# Designing a nanobody against a halobacterial universal stress protein

The target is a UspA-like universal stress protein from Halobacteria: MHYLVAVDGSEPSDGALDHALMLSAALDASLTVAYAVEPNAVEPNADGDDSLYTEDPDDAEARGERIVADATGRAAENGVDAEAVLLYGDAVETITAYAAENGVDGIVVGHRGLSDRVEGMVGSVAKRLVANAAVPVTVVR

The starting binder is a nanobody (VHH): QLQLVESGGGLVQAGGSMRLSCAASRNVDNAKMGWHRQAPGKQRELVAKIFWDKITYADSVKGRFTISRDNTKNTVYLQMNSLKVEDTAVYYCAAVLYGSYYTYWGQGTQVTVSS

Backbone model:
Amino acid sequence: MHYLVAVDGSEPSDGALDHALMLSAALDASLTVAYAVEPNAVEPNADGDDSLYTEDPDDAEARGERIVADATGRAAENGVDAEAVLLYGDAVETITAYAAENGVDGIVVGHRGLSDRVEGMVGSVAKRLVANAAVPVTVVR
Amino acid sequence: QLQLVESGGGLVQAGGSMRLSCAASRNVDNAKMGWHRQAPGKQRELVAKIFWDKITYADSVKGRFTISRDNTKNTVYLQMNSLKVEDTAVYYCAAVLYGSYYTYWGQGTQVTVSS
Repeated sequence: MHYLVAVDGSEPSDGALDHALMLSAALDASLTVAYAVEPNAVEPNADGDDSLYTEDPDDAEARGERIVADATGRAAENGVDAEAVLLYGDAVETITAYAAENGVDGIVVGHRGLSDRVEGMVGSVAKRLVANAAVPVTVVR
Repeated sequence: QLQLVESGGGLVQAGGSMRLSCAASRNVDNAKMGWHRQAPGKQRELVAKIFWDKITYADSVKGRFTISRDNTKNTVYLQMNSLKVEDTAVYYCAAVLYGSYYTYWGQGTQVTVSS
């Protein structure tokens, strides 16, 4: 068994990681932690208003490297040997292609990401993964 | 699978110019692409890259080198002006395709700058 968890540093993605670690440990499964470096990625304005801005791709890459390093460290603390990957492109396209090419049996994702601004709703990445993945998708709330 | 083929290297006098080309075997429109170089006895270092719409240069080449791409030919260029002996190295093309995590490398092309 091989699970993939999609992370983005949001609270829902941290919850998805915790769930994936529990599954991988219980099933003695391998785990891949994936971060998608997306073109035209946006994040909240640093001044604290609700506006978004397009992120520098080098900054997005560096943030992704930190997020997956933290996630693999947490996996090791829980006795799970996880591998990390940065995927370059649209999150849904890259995650589904990676899963098909690398024998992933299931995808774990938070119900919304950093750029999803409506609380209580399932974000676009989670919806699109459910619609497009060829393997089971677990959306963690 | 992606193949990258560099060309345009050779011998040039200090102060001269040279243009390197990197032809990709397939579409690279949204790829992270760049040039690296390795001088004798040194580690491979970034020279220039195009990371989607952002262009980055190493400090040692800013103002002298220009990276560009022609998406209709799946080709990336490095225009090198005001060449110095210190620019002598094997120059490598690199790419990470959209949807991928793997870095593809060319075989390299020698640039030799004589005084």

The site combines target strand residues V37 and A84 to Y88 with nearby loops and helices. These supply nonpolar surface at P39, P57 and Y98, and negative charge at residues including D56, D58, E61, E65 and E101.

All structures and outcomes here are computed predictions, with no affinity measurements behind them. Numbering is sequential along each chain and follows no antibody scheme. Every substitution is made in the binder, and each trial is compared with the current lead, initially the starting design.

## Trial 1

Q: Binder W52 in CDR2 rests against target V37, E38, P39, P57 and Y88, while S100 in CDR3 shares a backbone hydrogen bond with target Y88. What does W52→K + S100→V do?

A: Predicted binding is much weaker, and no reliable pose emerges. Putting a charge where a broad ring covered largely nonpolar surface is a plausible cause, though valine may contribute.

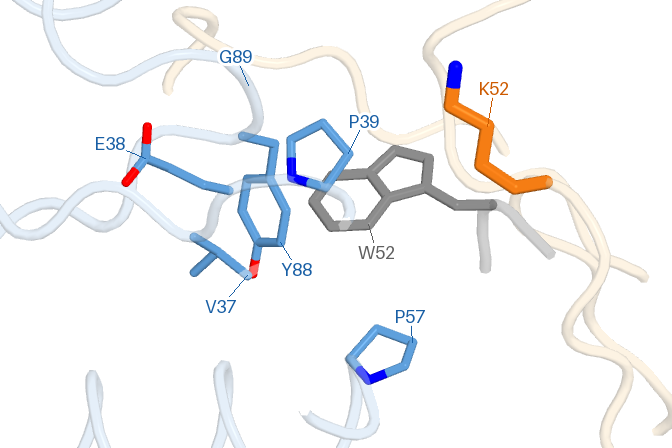
W52→K overlaid on the earlier pose, with the old side chain gray, the new one orange and target residues, including V37, P39, P57 and Y88, blue. Each close-up shows one of several predicted models, with close polar atoms joined by dashes; the discussion ignores those that don't recur across predictions.

## Trial 2

Q: In binder CDR2, K49 forms a salt bridge with target D58, and F51 lies against target P57, D58, E61 and Y88. With S100 and its backbone bond also involved, how does K49→N + F51→Y + S100→Y fare?

A: The modelled interface deteriorates sharply, leaving the binder's placement uncertain. Lost charge or crowding by either tyrosine could be responsible.

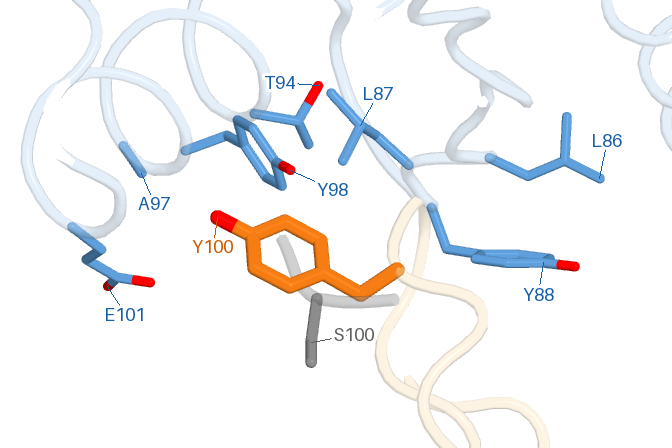
S100→Y overlaid on the earlier pose, near target L86, L87, Y88 and Y98.

## Trial 3

Q: Binder Y101 covers target V85, L87 and Y98, while K49 and S100 hold target D58 and Y88, respectively. What follows from K49→S + S100→A + Y101→K?

A: Predicted affinity is far lower, with no dependable pose. Lysine probably suits the hydrophobic patch poorly, but its effect cannot be separated from the others.

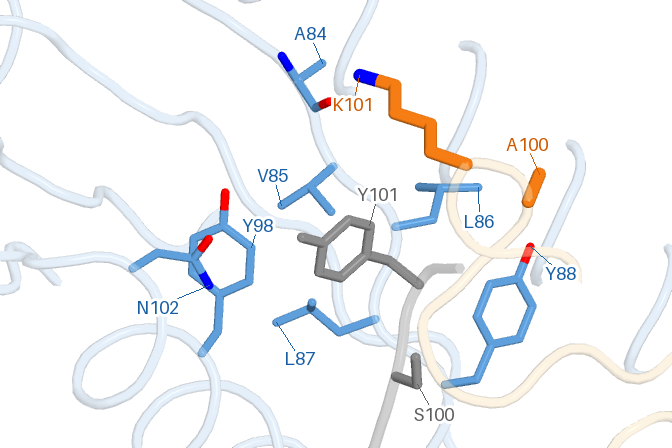
Y101→K + S100→A overlaid on the earlier pose, beside target V85, L87, Y88 and Y98.

## Trial 4

Q: Binder M33 in CDR1 makes no lasting target contact, and V96 in CDR3 touches target Y88. What happens with M33→V + V96→P?

A: The modelled interface improves, making this the current lead. Neither new residue steadily touches the target, but the pose shifts. Binder R26 gains a salt bridge to target E101, and binder N30 meets target Y88 and hydrogen-bonds to its backbone. Binder K49, W52 and Y98 lose contact with target D58, V37 and P39, respectively.

Binder Y98 now occupies the patch that Y101 covered. The benefit seems indirect, perhaps arising from loop shape, and cannot be assigned to either substitution.

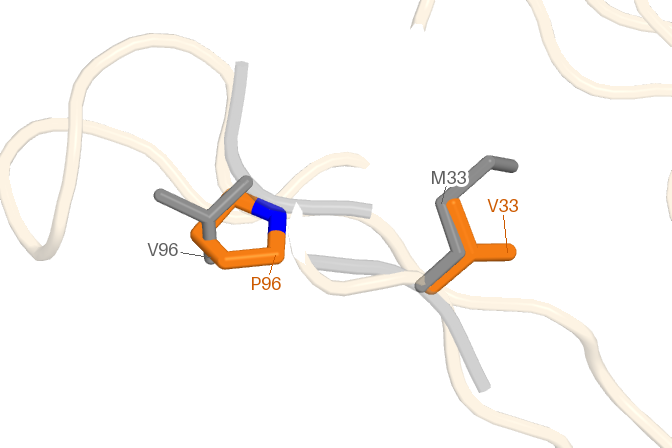
M33→V + V96→P, with the old binder overlaid on the new pose and no target residue close enough to draw.

## Trial 5

Q: Binder N30 and F51 both touch target Y88, while binder Y98 covers target V85, L87 and Y98 and hydrogen-bonds to target N102. Where does N30→H + F51→P + Y98→N take the design?

A: The combination is predicted to destabilize the complex greatly, and no pose is trustworthy. Losing both aromatic rings likely costs packing, and proline may distort CDR2.

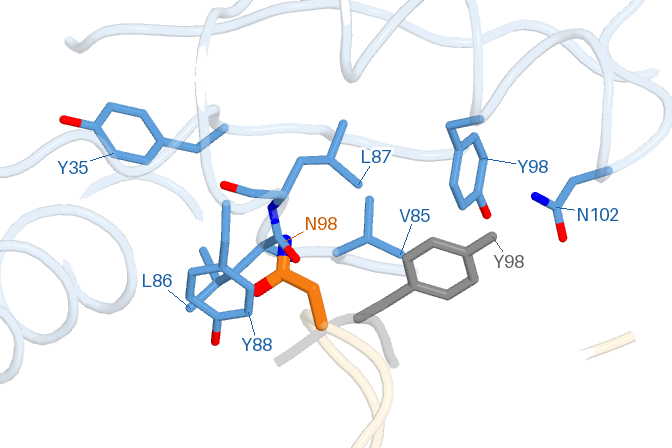
Y98→N overlaid on the earlier pose, facing target V85, L87, Y98 and N102.

## Trial 6

Q: Binder K32 pairs with target E61, and binder K54 forms salt bridges with target D56 and D58 while touching P57. What is the effect of K32→H + K54→F?

A: Predicted binding becomes far weaker, without a settled pose. Phenylalanine and a mostly neutral histidine presumably cannot replace positive charges facing this acidic surface.

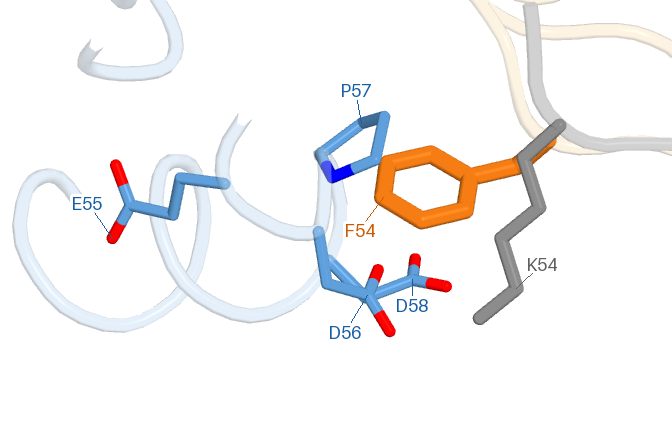
K54→F overlaid on the earlier pose, beside target D56, P57 and D58.

## Trial 7

Q: Binder P96 has no persistent target contact. What does P96→I do alone?

A: Predicted affinity is about the same, and the current lead keeps proline. In a shifted pose, binder I96 reaches target Y88, binder W52 gains target V37 and Y88, and binder K49 regains its salt bridge. However, binder R26 and N30 lose their contacts. These exchanges may roughly cancel, suggesting that proline itself is not essential.

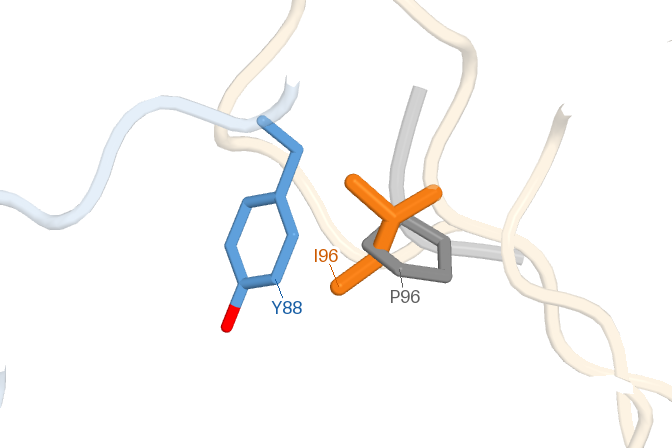
P96→I near target Y88, with the old binder overlaid on the new pose.

## Trial 8

Q: Binder K54 bridges target D56 and D58, whereas binder Y101 now lacks a steady partner. How does K54→N + Y101→W compare?

A: The modelled interface deteriorates severely, and the binder cannot be placed reliably. Neutral asparagine cannot form salt bridges, a likely cost, although the bulkier tryptophan may also interfere.

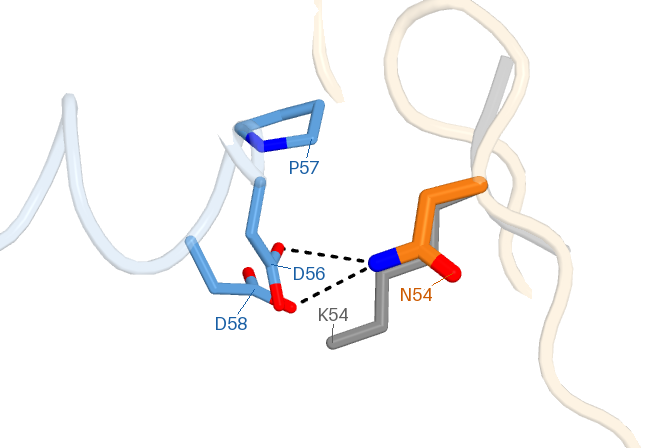
K54→N beside target D56, P57 and D58.

## Trial 9

Q: Binder W52 now sits against target E38, P39, P57 and G89. What comes of W52→F?

A: Predicted binding is stronger, and this variant becomes the current lead. Binder F52 keeps target P39 and P57, leaves E38 and reaches V37 and Y88. The smaller ring appears to fit this nonpolar patch better while still offering an aromatic face.

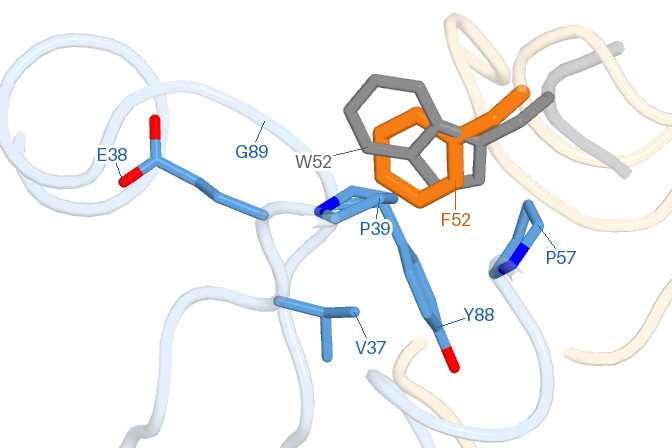
W52→F among target V37, E38, P39, P57 and Y88.

## Trial 10

Q: Binder D29 grazes target Y88, F52 occupies the patch around target P39, and binder Y98 hydrogen-bonds to target N102 and, backbone to backbone, L86. What does D29→F + F52→N + Y98→F bring?

A: Predicted affinity is much lower. The pose shifts, F29 finds no steady partner, and N52 retains only target P39 and P57. F98 lies against target Y98 and E101 without either hydrogen bond, and binder N30 releases target Y88. These losses apparently outweigh gains that include a backbone bond between binder G99 and target L86.

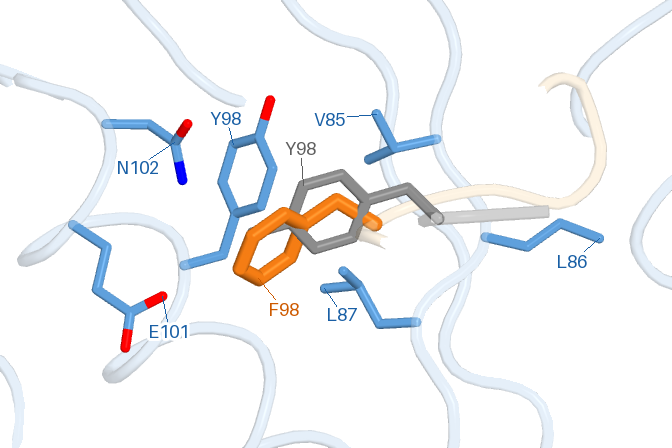
Y98→F near target V85, L87, Y98, E101 and N102.

## Trial 11

Q: Binder N30 bonds to the backbone of target Y88, and binder F52 touches target V37, P39, P57 and Y88. What about N30→S + F52→W?

A: The pair is predicted to destabilize the complex. The binder shifts, with S30 touching target P39 and W52 adding target E38 and A60, but neither holds Y88. Binder Y98 also loses its bond to target N102. Trial 9 suggests that tryptophan explains some of the decline.

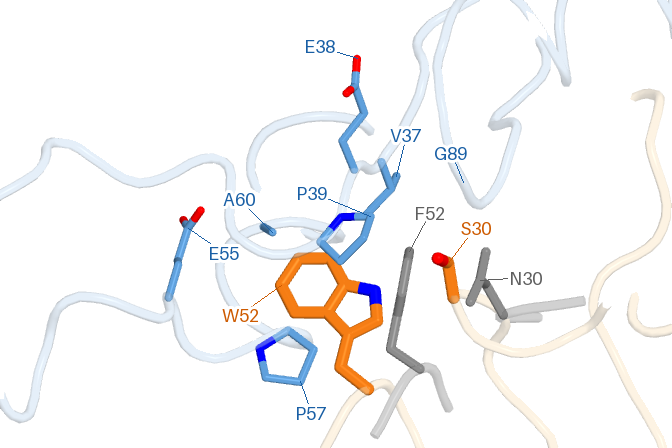
N30→S + F52→W near target V37, E38, P39, P57 and A60.

## Trial 12

Q: Binder Y98 spans target V85, L87 and Y98 and bonds to target L86 and N102. How does the design respond to Y98→I?

A: Predicted binding is far weaker. I98 touches only target L86, and both hydrogen bonds disappear. Because this substitution comes alone, it suggests that hydrophobicity is insufficient here: tyrosine's reach, flat ring and hydroxyl probably help.

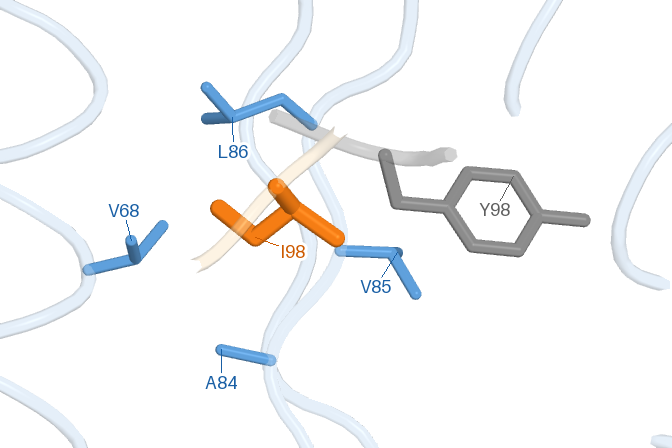
Y98→I near target A84, V85 and L86, with the old binder overlaid on the new pose.

## Trial 13

Q: Binder N30 holds target Y88, and binder F51 contacts target P57, D58, E61 and Y88. What results from N30→P + F51→N?

A: The modelled interface deteriorates greatly. In the shifted pose, P30 has no stable contact, and N51 touches target P57 and hydrogen-bonds to D58. Binder K32 and P96 reach target Y88, but binder Y98 loses both hydrogen bonds. The new contacts seem a poor exchange for those lost.

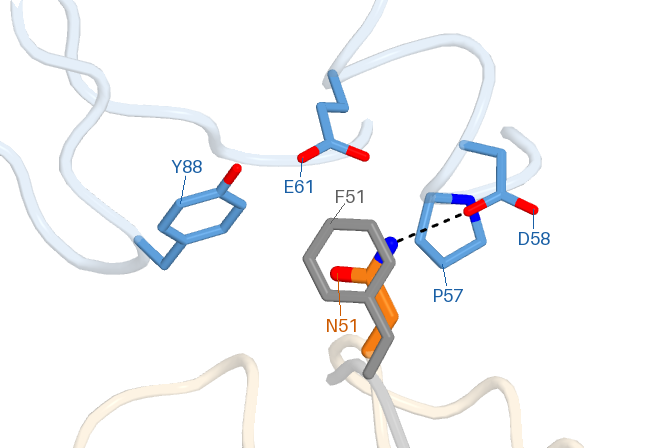
F51→N beside target P57, D58, E61 and Y88.

## Trial 14

Q: In binder CDR3, G99 only brushes target L86 and Y88, while Y102 and T103 make no sustained contact. What happens with G99→T + Y102→F + T103→S?

A: Predicted affinity is higher, so all three enter the current lead. T99 makes a backbone hydrogen bond with target Y88, while F102 and S103 remain unengaged. Binder K49 regains target D58, and binder S100 touches target E61 and hydrogen-bonds to E65. Replacing flexible glycine may steady the loop, though no substitution is tested separately.

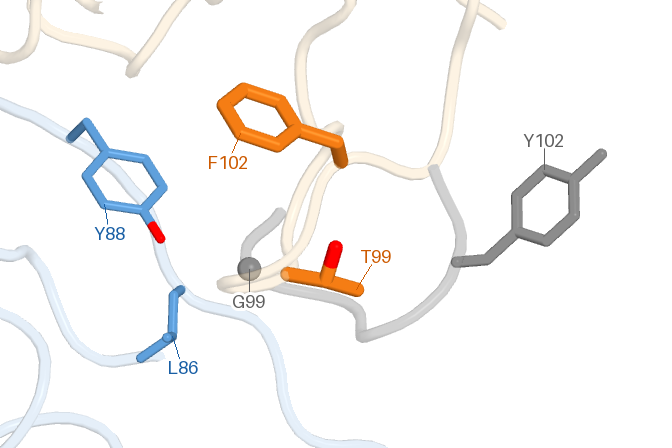
G99→T + Y102→F, shown with target L86 and Y88.

## Trial 15

Q: Binder F51 still lies against target P57, D58, E61 and Y88. What difference does F51→H make?

A: Predicted binding weakens. H51 keeps target P57 and E61 and hydrogen-bonds to D58, but loses target Y88, which binder A31 now touches. Nonpolar packing seems more valuable here than an added polar bond.

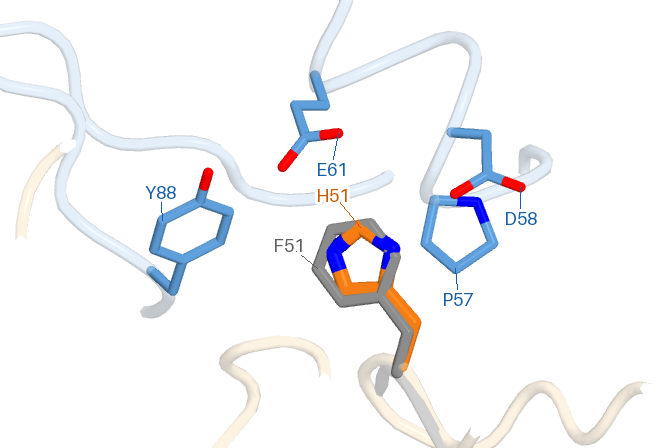
F51→H among target P57, D58, E61 and Y88.

## Trial 16

Q: Binder K32 pairs with target E61, and binder Y98 covers the patch around target L87. How does K32→E + Y98→D turn out?

A: It is predicted to destabilize the complex severely, with no credible pose. The acidic target probably repels the added negative charges, and aspartate lacks tyrosine's packing surface.

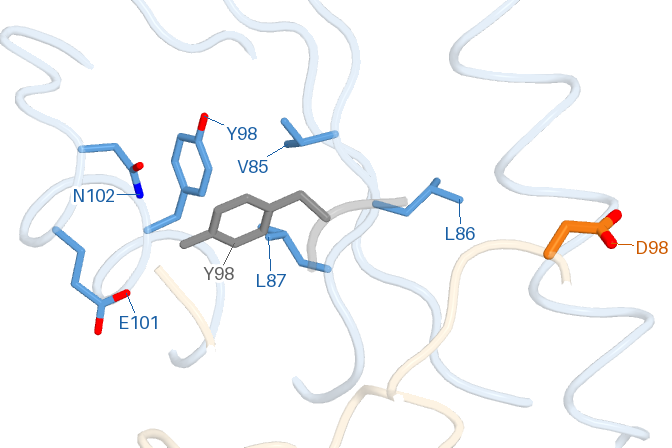
Y98→D overlaid on the earlier pose, near target V85, L87, Y98 and E101.

## Trial 17

Q: Binder F51 and T99 both engage target Y88, and binder S100 contacts target E61 and E65. What follows from F51→W + T99→I + S100→N?

A: Predicted affinity falls much lower, and the binding arrangement is unresolved. Each new side chain is larger, so crowding is possible, but no contacts are available to confirm it.

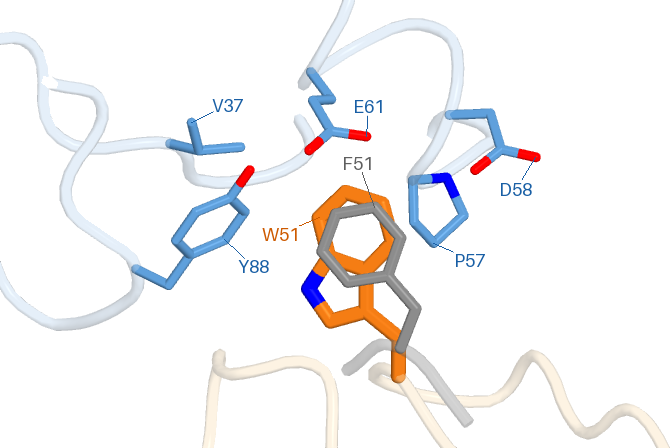
F51→W near target V37, P57, D58, E61 and Y88.

## Trial 18

Q: Binder R26 pairs with target E101, and binder K54 with target D56 and D58. Binder F52 touches target V37, P39, P57, Y88 and G89. What does R26→H + F52→L + K54→V do?

A: The modelled interface deteriorates. H26 has no steady partner, L52 keeps only target P39 and P57, and V54 only P57. Binder N30 loses its bond to target Y88, although binder A31 and P96 now touch that residue. Lost salt bridges and reduced packing at position 52 probably share the blame.

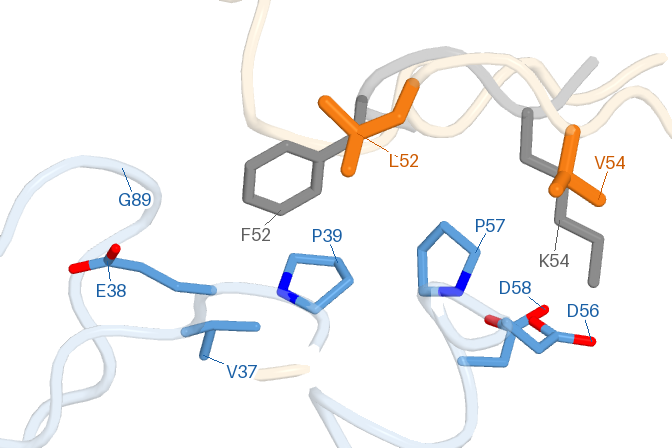
F52→L + K54→V beside target V37, P39, D56, P57 and D58.

## The resulting design and what the target wants

The best design comes from trial 14 and carries M33→V + W52→F + V96→P + G99→T + Y102→F + T103→S. Its predicted binding is far stronger than that of the starting design, and its interface is modelled with confidence.

Its sequence is: QLQLVESGGGLVQAGGSMRLSCAASRNVDNAKVGWHRQAPGKQRELVAKIFFDKITYADSVKGRFTISRDNTKNTVYLQMNSLKVEDTAVYYCAAPLYTSYFSYWGQGTQVTVSS

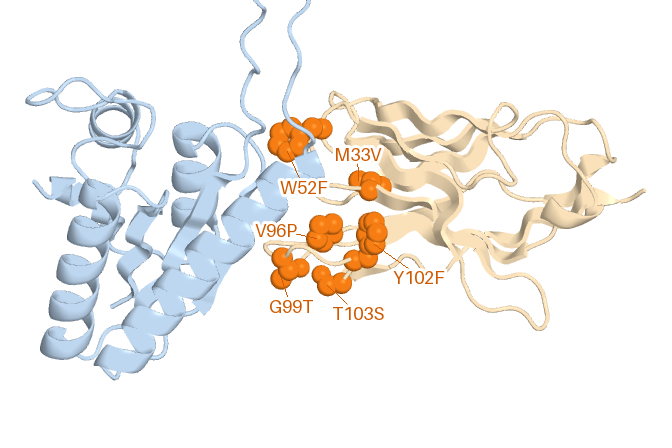
The final complex, with the target pale blue, the binder pale orange and side chains that differ from the start as orange spheres.

The predictions favor aromatic side chains at binder positions 51, 52 and 98. Phenylalanines suit 51 and 52, around target P57 and Y88. Tyrosine suits 98, where it covers target V85, L87 and Y98 and bonds to target L86 and N102. Each preference is supported by a substitution tested alone.

Around these rings, the models favor positive charge: binder R26 facing target E101, K32 facing target E61, and K49 and K54 facing the target's D56 to D58 stretch. Small polar binder residues N30, T99 and S100 add hydrogen bonds to target Y88 or E65. These preferences are less certain because they rest on combined substitutions. Positions with little direct contact also deserve attention, since changing them can rearrange contacts elsewhere.

The predictions argue against removing the interface lysines, adding acids opposite this acidic surface, or trading the aromatic rings for polar or aliphatic side chains. Nor do they reward size alone: at binder position 52, they favor phenylalanine over tryptophan.